Swapping side chains in a nanobody against a metallo-beta-lactamase domain-containing protein

The target is a metallo-beta-lactamase domain-containing protein, or possibly one domain of it.

Target sequence: MTITLGTVTLTAYMIPGHSLCGMAVYGIIDEKKCIFTGDSVFAHGQVLIQPLYDVSLHPYASAMKKLAELEVDAFFPGHGVFVLEHGEDHIRRASDKFQSGLIPPQLYYFA

Starting nanobody, numbered sequentially along the chain: DVQLVESGGGLVQPGGSLRLSCAASESVDENQFVAWYRQGPGEQRELVAVIFLMEYEFYADSVKGRFTISRDNAKNMVYLLMSNLRPEDTAVYYCNRGPPSPWGQGTQVTVSS

Backbone model:
Amino acid sequence: MTITLGTVTLTAYMIPGHSLCGMAVYGIIDEKKCIFTGDSVFAHGQVLIQPLYDVSLHPYASAMKKLAELEVDAFFPGHGVFVLEHGEDHIRRASDKFQSGLIPPQLYYFA
Amino acid sequence: DVQLVESGGGLVQPGGSLRLSCAASESVDENQFVAWYRQGPGEQRELVAVIFLMEYEFYADSVKGRFTISRDNAKNMVYLLMSNLRPEDTAVYYCNRGPPSPWGQGTQVTVSS
Repeated sequence: MTITLGTVTLTAYMIPGHSLCGMAVYGIIDEKKCIFTGDSVFAHGQVLIQPLYDVSLHPYASAMKKLAELEVDAFFPGHGVFVLEHGEDHIRRASDKFQSGLIPPQLYYFA
Repeated sequence: DVQLVESGGGLVQPGGSLRLSCAASESVDENQFVAWYRQGPGEQRELVAVIFLMEYEFYADSVKGRFTISRDNAKNMVYLLMSNLRPEDTAVYYCNRGPPSPWGQGTQVTVSS
């Protein structure tokens, strides 16, 4: 699925394990590989996993593994730290935790 | 490539305000990134704010609610309006197109009572 913002076209990636409607948006803006992750993953590989019945870890881990394959310069999460370079490292940290059988650390900006 | 030159720094008391300017040597596309960074004494350069796609703005948590980035494309200018300044805002401020763009000389902001 694609989304257009002004003159740029972005690709939507579904993250069903995070929530029923979780989504990340990826594309090239000003020659930078950019990703907007909403609440699906945050700086330093932090996540927001609530003790709610609509969170499913297998699809979440699978979605993170797919996102971790992307090259990312600029990383714009819905909360907290954002960066303009090496953005992929933050996603890969979360994916690495999932792949090792662990849950990534929780975002401390929840309140 | 486009050169960016910082200006507007100075000495200001805590609680004061300054507006920094980032002048582009030629017209920049409104989709292009312009970011403000700062580097305090003995510190690494840190990202403060970014503007792109005309109206999308992002701020470091330490400056949210106090700093405002804006763009005037007719003048090839980007501004950083800094309000309620604190001593920890003391730094050399740089505007930049994002890595790997070259750094300018920066403009010194000193917040001291």

However plausible they seem, all the structures and binding effects here are computed predictions, not measurements.

Round 1 models Y56K+P99G in the starting nanobody, and the pair appears to impair binding severely. The binder's Tyr56, in CDR2, only grazes target Leu5, while its Pro99, in CDR3, rests against target Glu85. The variant cannot be placed reliably on the target. A charge beside a leucine or a loop loosened by glycine could each be responsible.

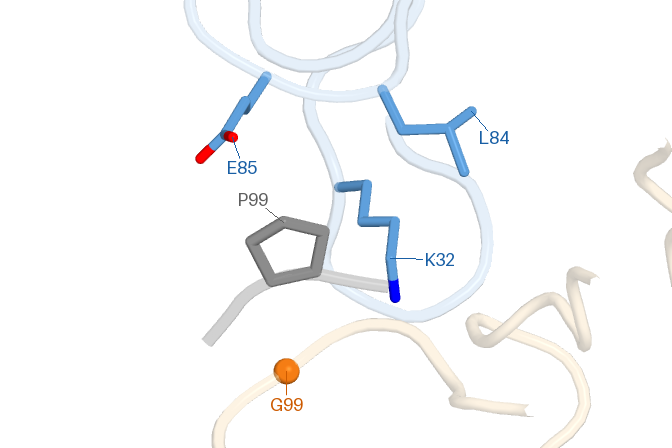
P99G laid onto the earlier pose near target Lys32, Leu84 and Glu85, with the old side chain gray, the new one orange and target residues blue. Only one of the repeated predictions is pictured each time, with dashes for its possible hydrogen bonds; the description keeps to bonds found in a majority of the models.

With F33K+R97L in round 2, predicted binding deteriorates sharply relative to the current lead. The binder's Phe33, in CDR1, nestles among target Ile29, Asp30, Lys32, Cys34, Phe76 and Leu84, and its backbone hydrogen-bonds to Asp30. Its Arg97, in CDR3, forms a salt bridge with that same aspartate and a backbone hydrogen bond to target Lys32. The swaps put a charge in a largely oily site and remove one from an ion pair, which may be why no dependable pose emerges.

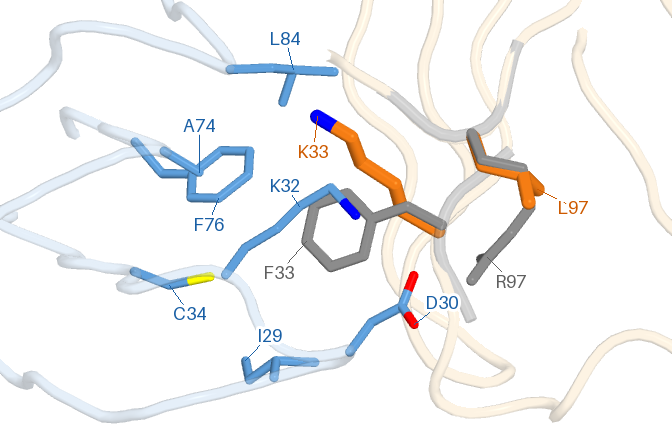
F33K+R97L superimposed on the earlier pose, with target Ile29, Asp30, Lys32, Phe76 and Leu84.

Round 3, F33L+F58L, greatly weakens predicted affinity. The binder's Phe58, in CDR2, lies against three target phenylalanines, Phe36, Phe76 and Phe82. Leucine keeps both swapped positions hydrophobic, yet the binding mode becomes uncertain, suggesting that at least one needs the breadth of a flat ring.

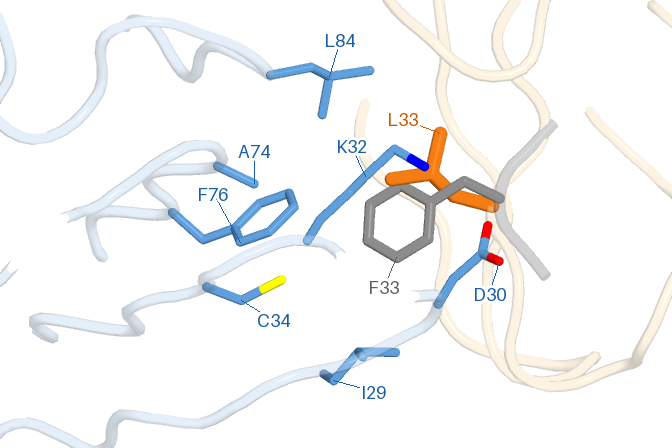
F33L overlaid on the earlier pose among target Ile29, Cys34, Phe76 and Leu84.

Round 4 models F52Y+R97H, which appears to do great harm to binding. In the current lead, Phe52 of CDR2 touches target Ile29, Phe36 and Phe76. Tyrosine adds a hydroxyl to these nonpolar surroundings, while histidine at 97 is shorter than arginine and usually neutral, a poor substitute opposite target Asp30. Either could explain why the variant finds no trustworthy position.

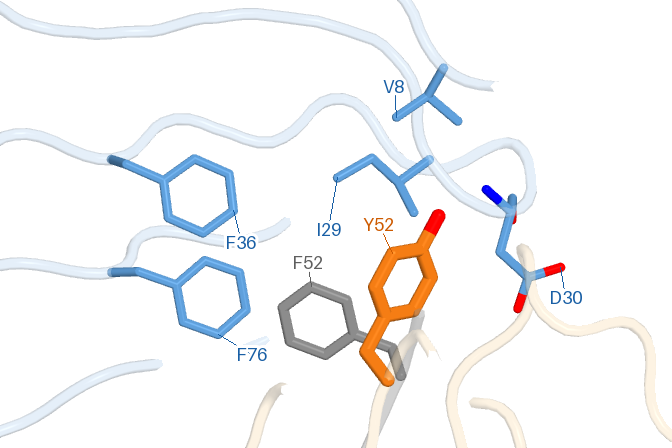
F52Y set on the earlier pose beside target Ile29, Phe36 and Phe76.

For Y56S+R97K in round 5, computed binding falls far below that of the current lead, and the pose is unresolved. Serine removes the ring near target Leu5. Lysine keeps the positive charge but lacks arginine's reach and its forked group for hydrogen bonding to target Asp30. Charge alone may be insufficient, though the serine could also be at fault.

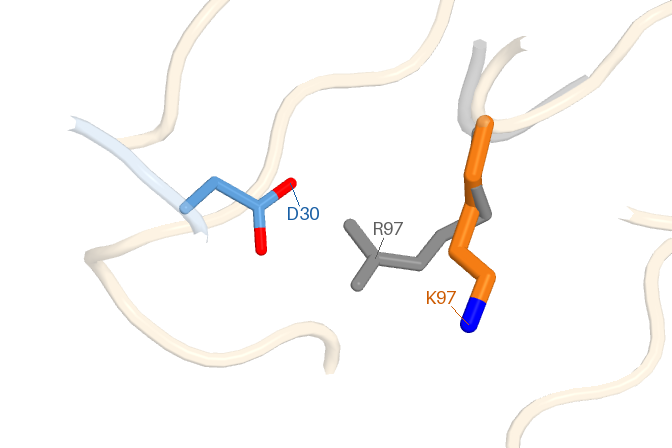
R97K placed on the earlier pose opposite target Asp30.

Round 6, F33L+F58I, lowers predicted affinity steeply. Branched isoleucine now replaces the binder ring that meets target Phe36, Phe76 and Phe82, and again no convincing complex forms. Because Leu33 is shared with round 3, neither round shows whether position 58 alone could do without its ring.

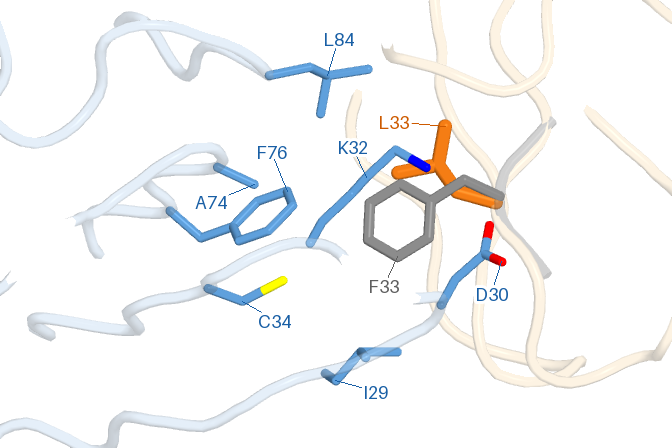
F33L laid onto the earlier pose near target Ile29, Lys32, Cys34 and Phe76.

Round 7 models Y56F+Y59F, and it appears to enhance binding. Each swap removes a hydroxyl from a CDR2 ring. Like the tyrosines before them, the binder's Phe56 only brushes target Leu5 and its Phe59 only brushes target Phe82, while its Leu53 loses contact with target Val8. Less polar rings may suit these hydrophobic neighbors, but the contacts do not explain the gain. Both swaps are carried forward as the current lead.

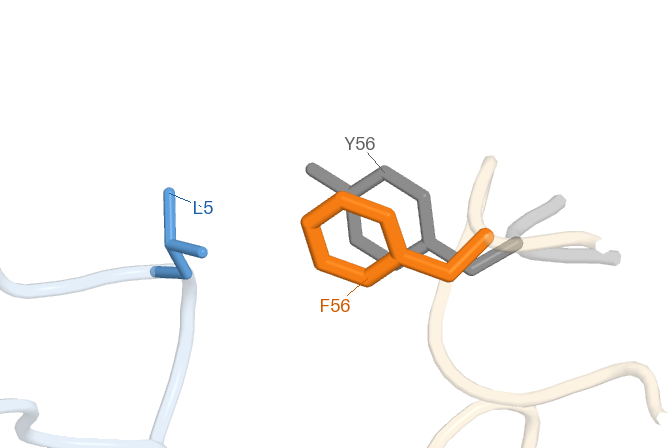
Y56F beside target Leu5.

With F33W+P99K in round 8, predicted binding deteriorates greatly. The binder's Trp33 keeps the backbone hydrogen bond to target Asp30 and reaches Ala74, but it no longer presses against Ile29 or Asp30, so the larger ring seems to sit differently. The binder's Lys99 makes no lasting contact, even though the proline it replaces touched the negatively charged target Glu85. A nearby opposite charge does not guarantee a salt bridge.

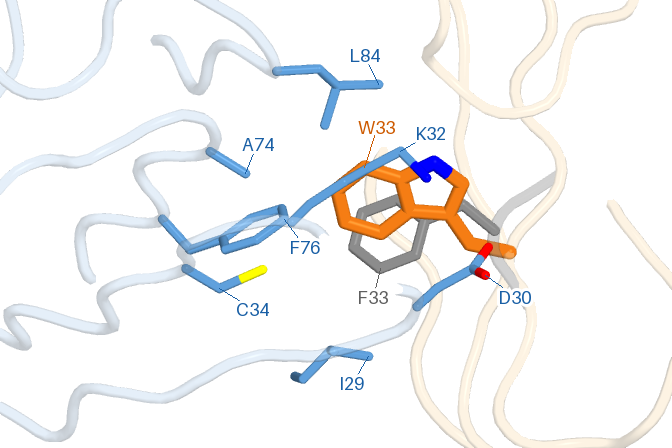
F33W among target Ile29, Asp30, Lys32, Cys34, Ala74, Phe76 and Leu84.

Round 9, F33M+P99N, weakens predicted affinity. The binder's Met33 still meets target Ile29, Lys32 and Phe76 and keeps the backbone bond to Asp30, but it gives up Cys34, Leu84 and the close fit against Asp30. The binder's Asn99 gains a hydrogen bond to target Glu85. That bond apparently cannot make up for a less filled site, the loss of proline's stiffness, or both.

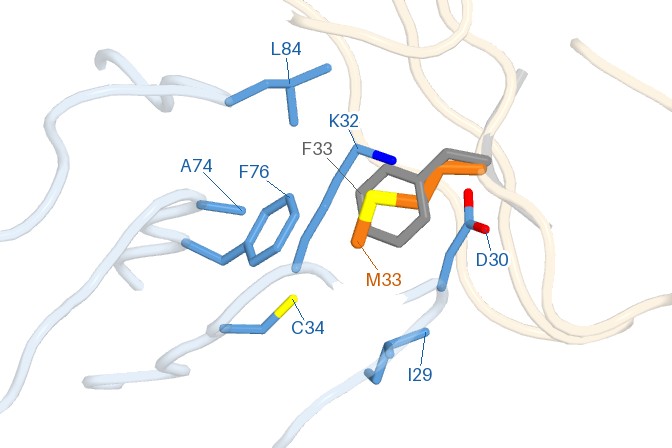
F33M with target Ile29, Asp30, Lys32, Cys34, Phe76 and Leu84.

Round 10 models L53M+F56W, which appears to strengthen binding. Where the binder's Leu53 touched only target Ile29, the longer, more flexible Met53 also reaches Val8. Where Phe56 skimmed target Leu5, Trp56 settles against both Leu5 and Phe36. The binder's Val50 and Pro99 also pick up target Leu84. Fuller coverage of the target's hydrophobic strands is a likely reason, though the credit cannot be divided between the swaps. Both join the current lead.

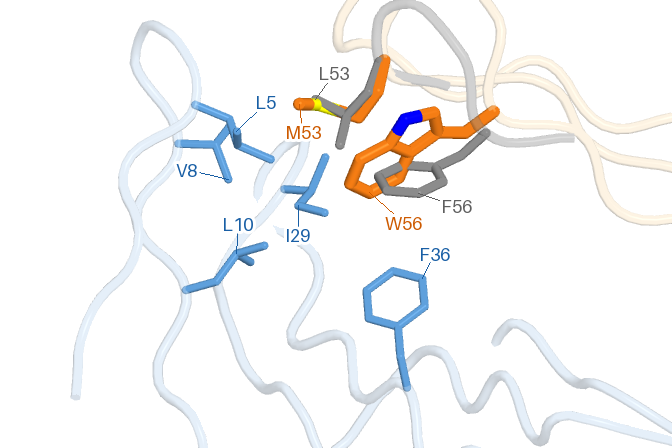
L53M+F56W with target Leu5, Val8, Leu10, Ile29 and Phe36.

For V50I+F52R in round 11, computed binding drops far behind the current lead, with no reliable placement. Isoleucine adds bulk where the binder's Val50, in CDR2, already meets target Phe82 and Leu84. Arginine brings a charge to where Phe52 lay against target Ile29, Phe36 and Phe76. Burying that charge looks the likelier problem, but crowding at 50 cannot be excluded.

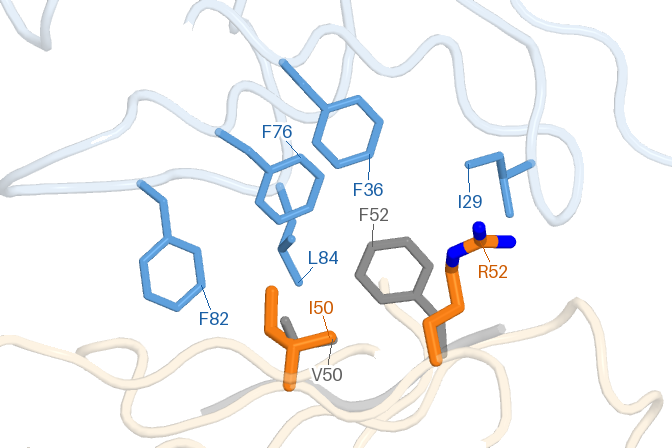
V50I+F52R superimposed on the earlier pose near target Ile29, Phe36, Phe76, Phe82 and Leu84.

Round 12, N31D+P99S, reduces predicted affinity by a wide margin. In CDR1, the binder's Asp31 keeps the hydrogen bond that Asn31 made to target Thr7. Its Ser99 loses target Leu84 and stays only faintly in touch with Glu85. The visible loss is thus at 99, although the new negative charge at 31 may have a cost that contacts do not reveal.

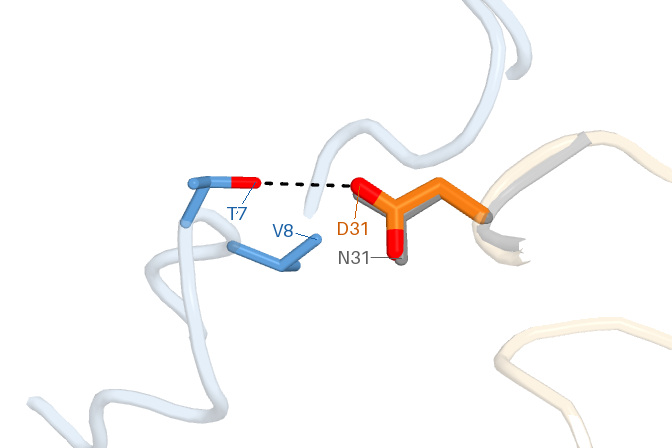
N31D beside target Thr7 and Val8.

Round 13 models F33M+P99Y, and binding appears to suffer badly. Methionine removes the binder's ring from the site around target Ile29, Cys34 and Phe76, and bulky tyrosine replaces the compact proline against target Leu84 and Glu85. The complex is now ill defined. Met33 still allowed a pose in round 9, which casts suspicion on Tyr99, though that round began from a different lead.

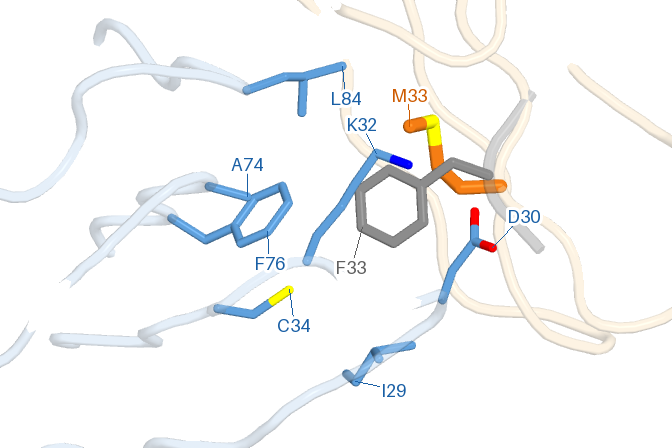
F33M overlaid on the earlier pose among target Ile29, Lys32, Cys34, Phe76 and Leu84.

With R97K+P99Y in round 14, predicted binding deteriorates heavily, and no credible pose is found. In the current lead, Arg97 pairs with target Asp30 despite lying close to the like-charged target Lys32, and Pro99 touches target Leu84 and Glu85. Altering both may unsettle the whole CDR3 contact. Each swap has appeared before, but never alone, so their effects remain entangled.

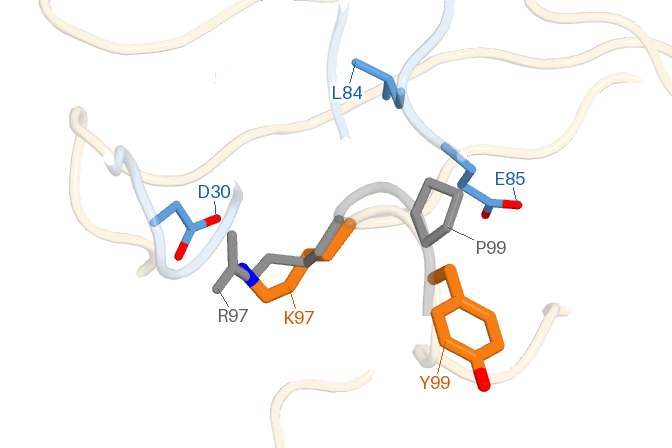
R97K+P99Y with target Asp30, Leu84 and Glu85.

Round 15, F33L+W56H, greatly weakens predicted affinity and leaves the nanobody's position in doubt. Leucine again replaces the binder ring that spans target Ile29, Cys34, Phe76 and Leu84. Histidine is aromatic, but smaller and more polar than tryptophan, so it is probably a poorer cover for target Leu5 and Phe36.

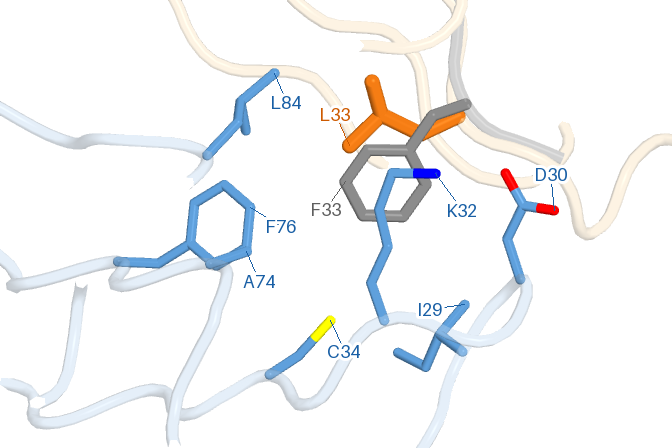
F33L set on the earlier pose near target Ile29, Cys34, Phe76 and Leu84.

Round 16 models N31Y+W56F, which appears to impair binding severely. The binder's Tyr31 trades the hydrogen bond to target Thr7 for contact with Val8, and its Phe56 holds neither of tryptophan's partners, target Leu5 and Phe36. Elsewhere, the binder's Asp61 meets target Gly80, and its Arg97 is no longer close to target Lys32. These changes evidently do not compensate, and the lost hydrogen bond and smaller ring may both matter.

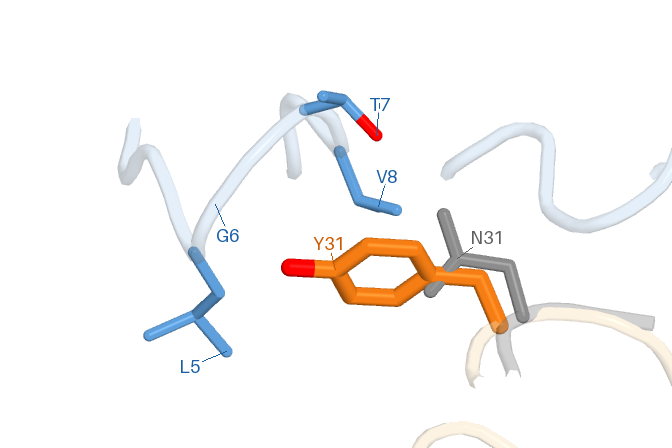
N31Y beside target Leu5, Gly6, Thr7 and Val8.

The best design overall is the lead from round 10, which differs from the start by L53M+Y56W+Y59F. It is predicted to bind far better than the starting nanobody, and its interface is modeled with confidence.

Final sequence: DVQLVESGGGLVQPGGSLRLSCAASESVDENQFVAWYRQGPGEQRELVAVIFMMEWEFFADSVKGRFTISRDNAKNMVYLLMSNLRPEDTAVYYCNRGPPSPWGQGTQVTVSS

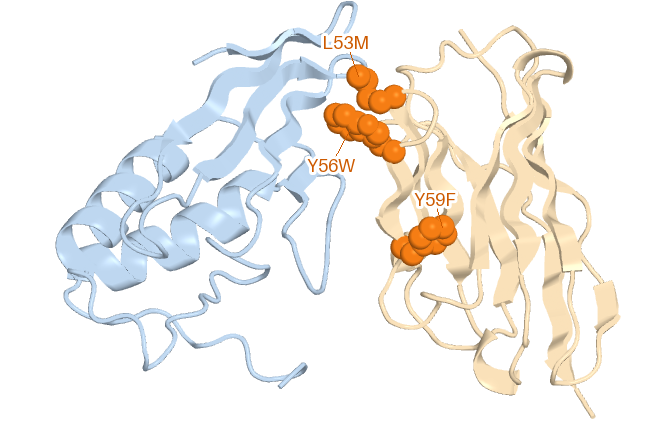
The whole final complex, with the target pale blue, the binder pale orange and the side chains that differ from the start as orange spheres.

The predictions favor a binder that covers this target's hydrophobic strands with well-fitted nonpolar side chains. The binder's Phe33, Phe52 and Phe58 form the core, converging on target Phe76 and spreading over Ile29, Cys34, Phe36, Phe82 and Leu84. Its Val50 and framework Leu47 cover the target loop at Phe82 and Leu84. The gains come around this core, in CDR2: a long, flexible methionine at 53 for target Val8 and Ile29, a broad tryptophan at 56 for target Leu5 and Phe36, and phenylalanine at 59, whose own contribution is unclear.

Around that patch, the predictions favor keeping the binder's Arg97 and Gln32 against target Asp30, a neutral hydrogen-bonding Asn31 at target Thr7, and a compact, rigid Pro99 against target Leu84 and Glu85. Since every swap comes in a pair, preferences at single positions remain inferences. On that basis, the changes to avoid are shrinking the core rings or enlarging Phe33, putting charged or more polar groups on the hydrophobic patch, and replacing Arg97 or Pro99, even with residues that keep a charge or add a hydrogen bond.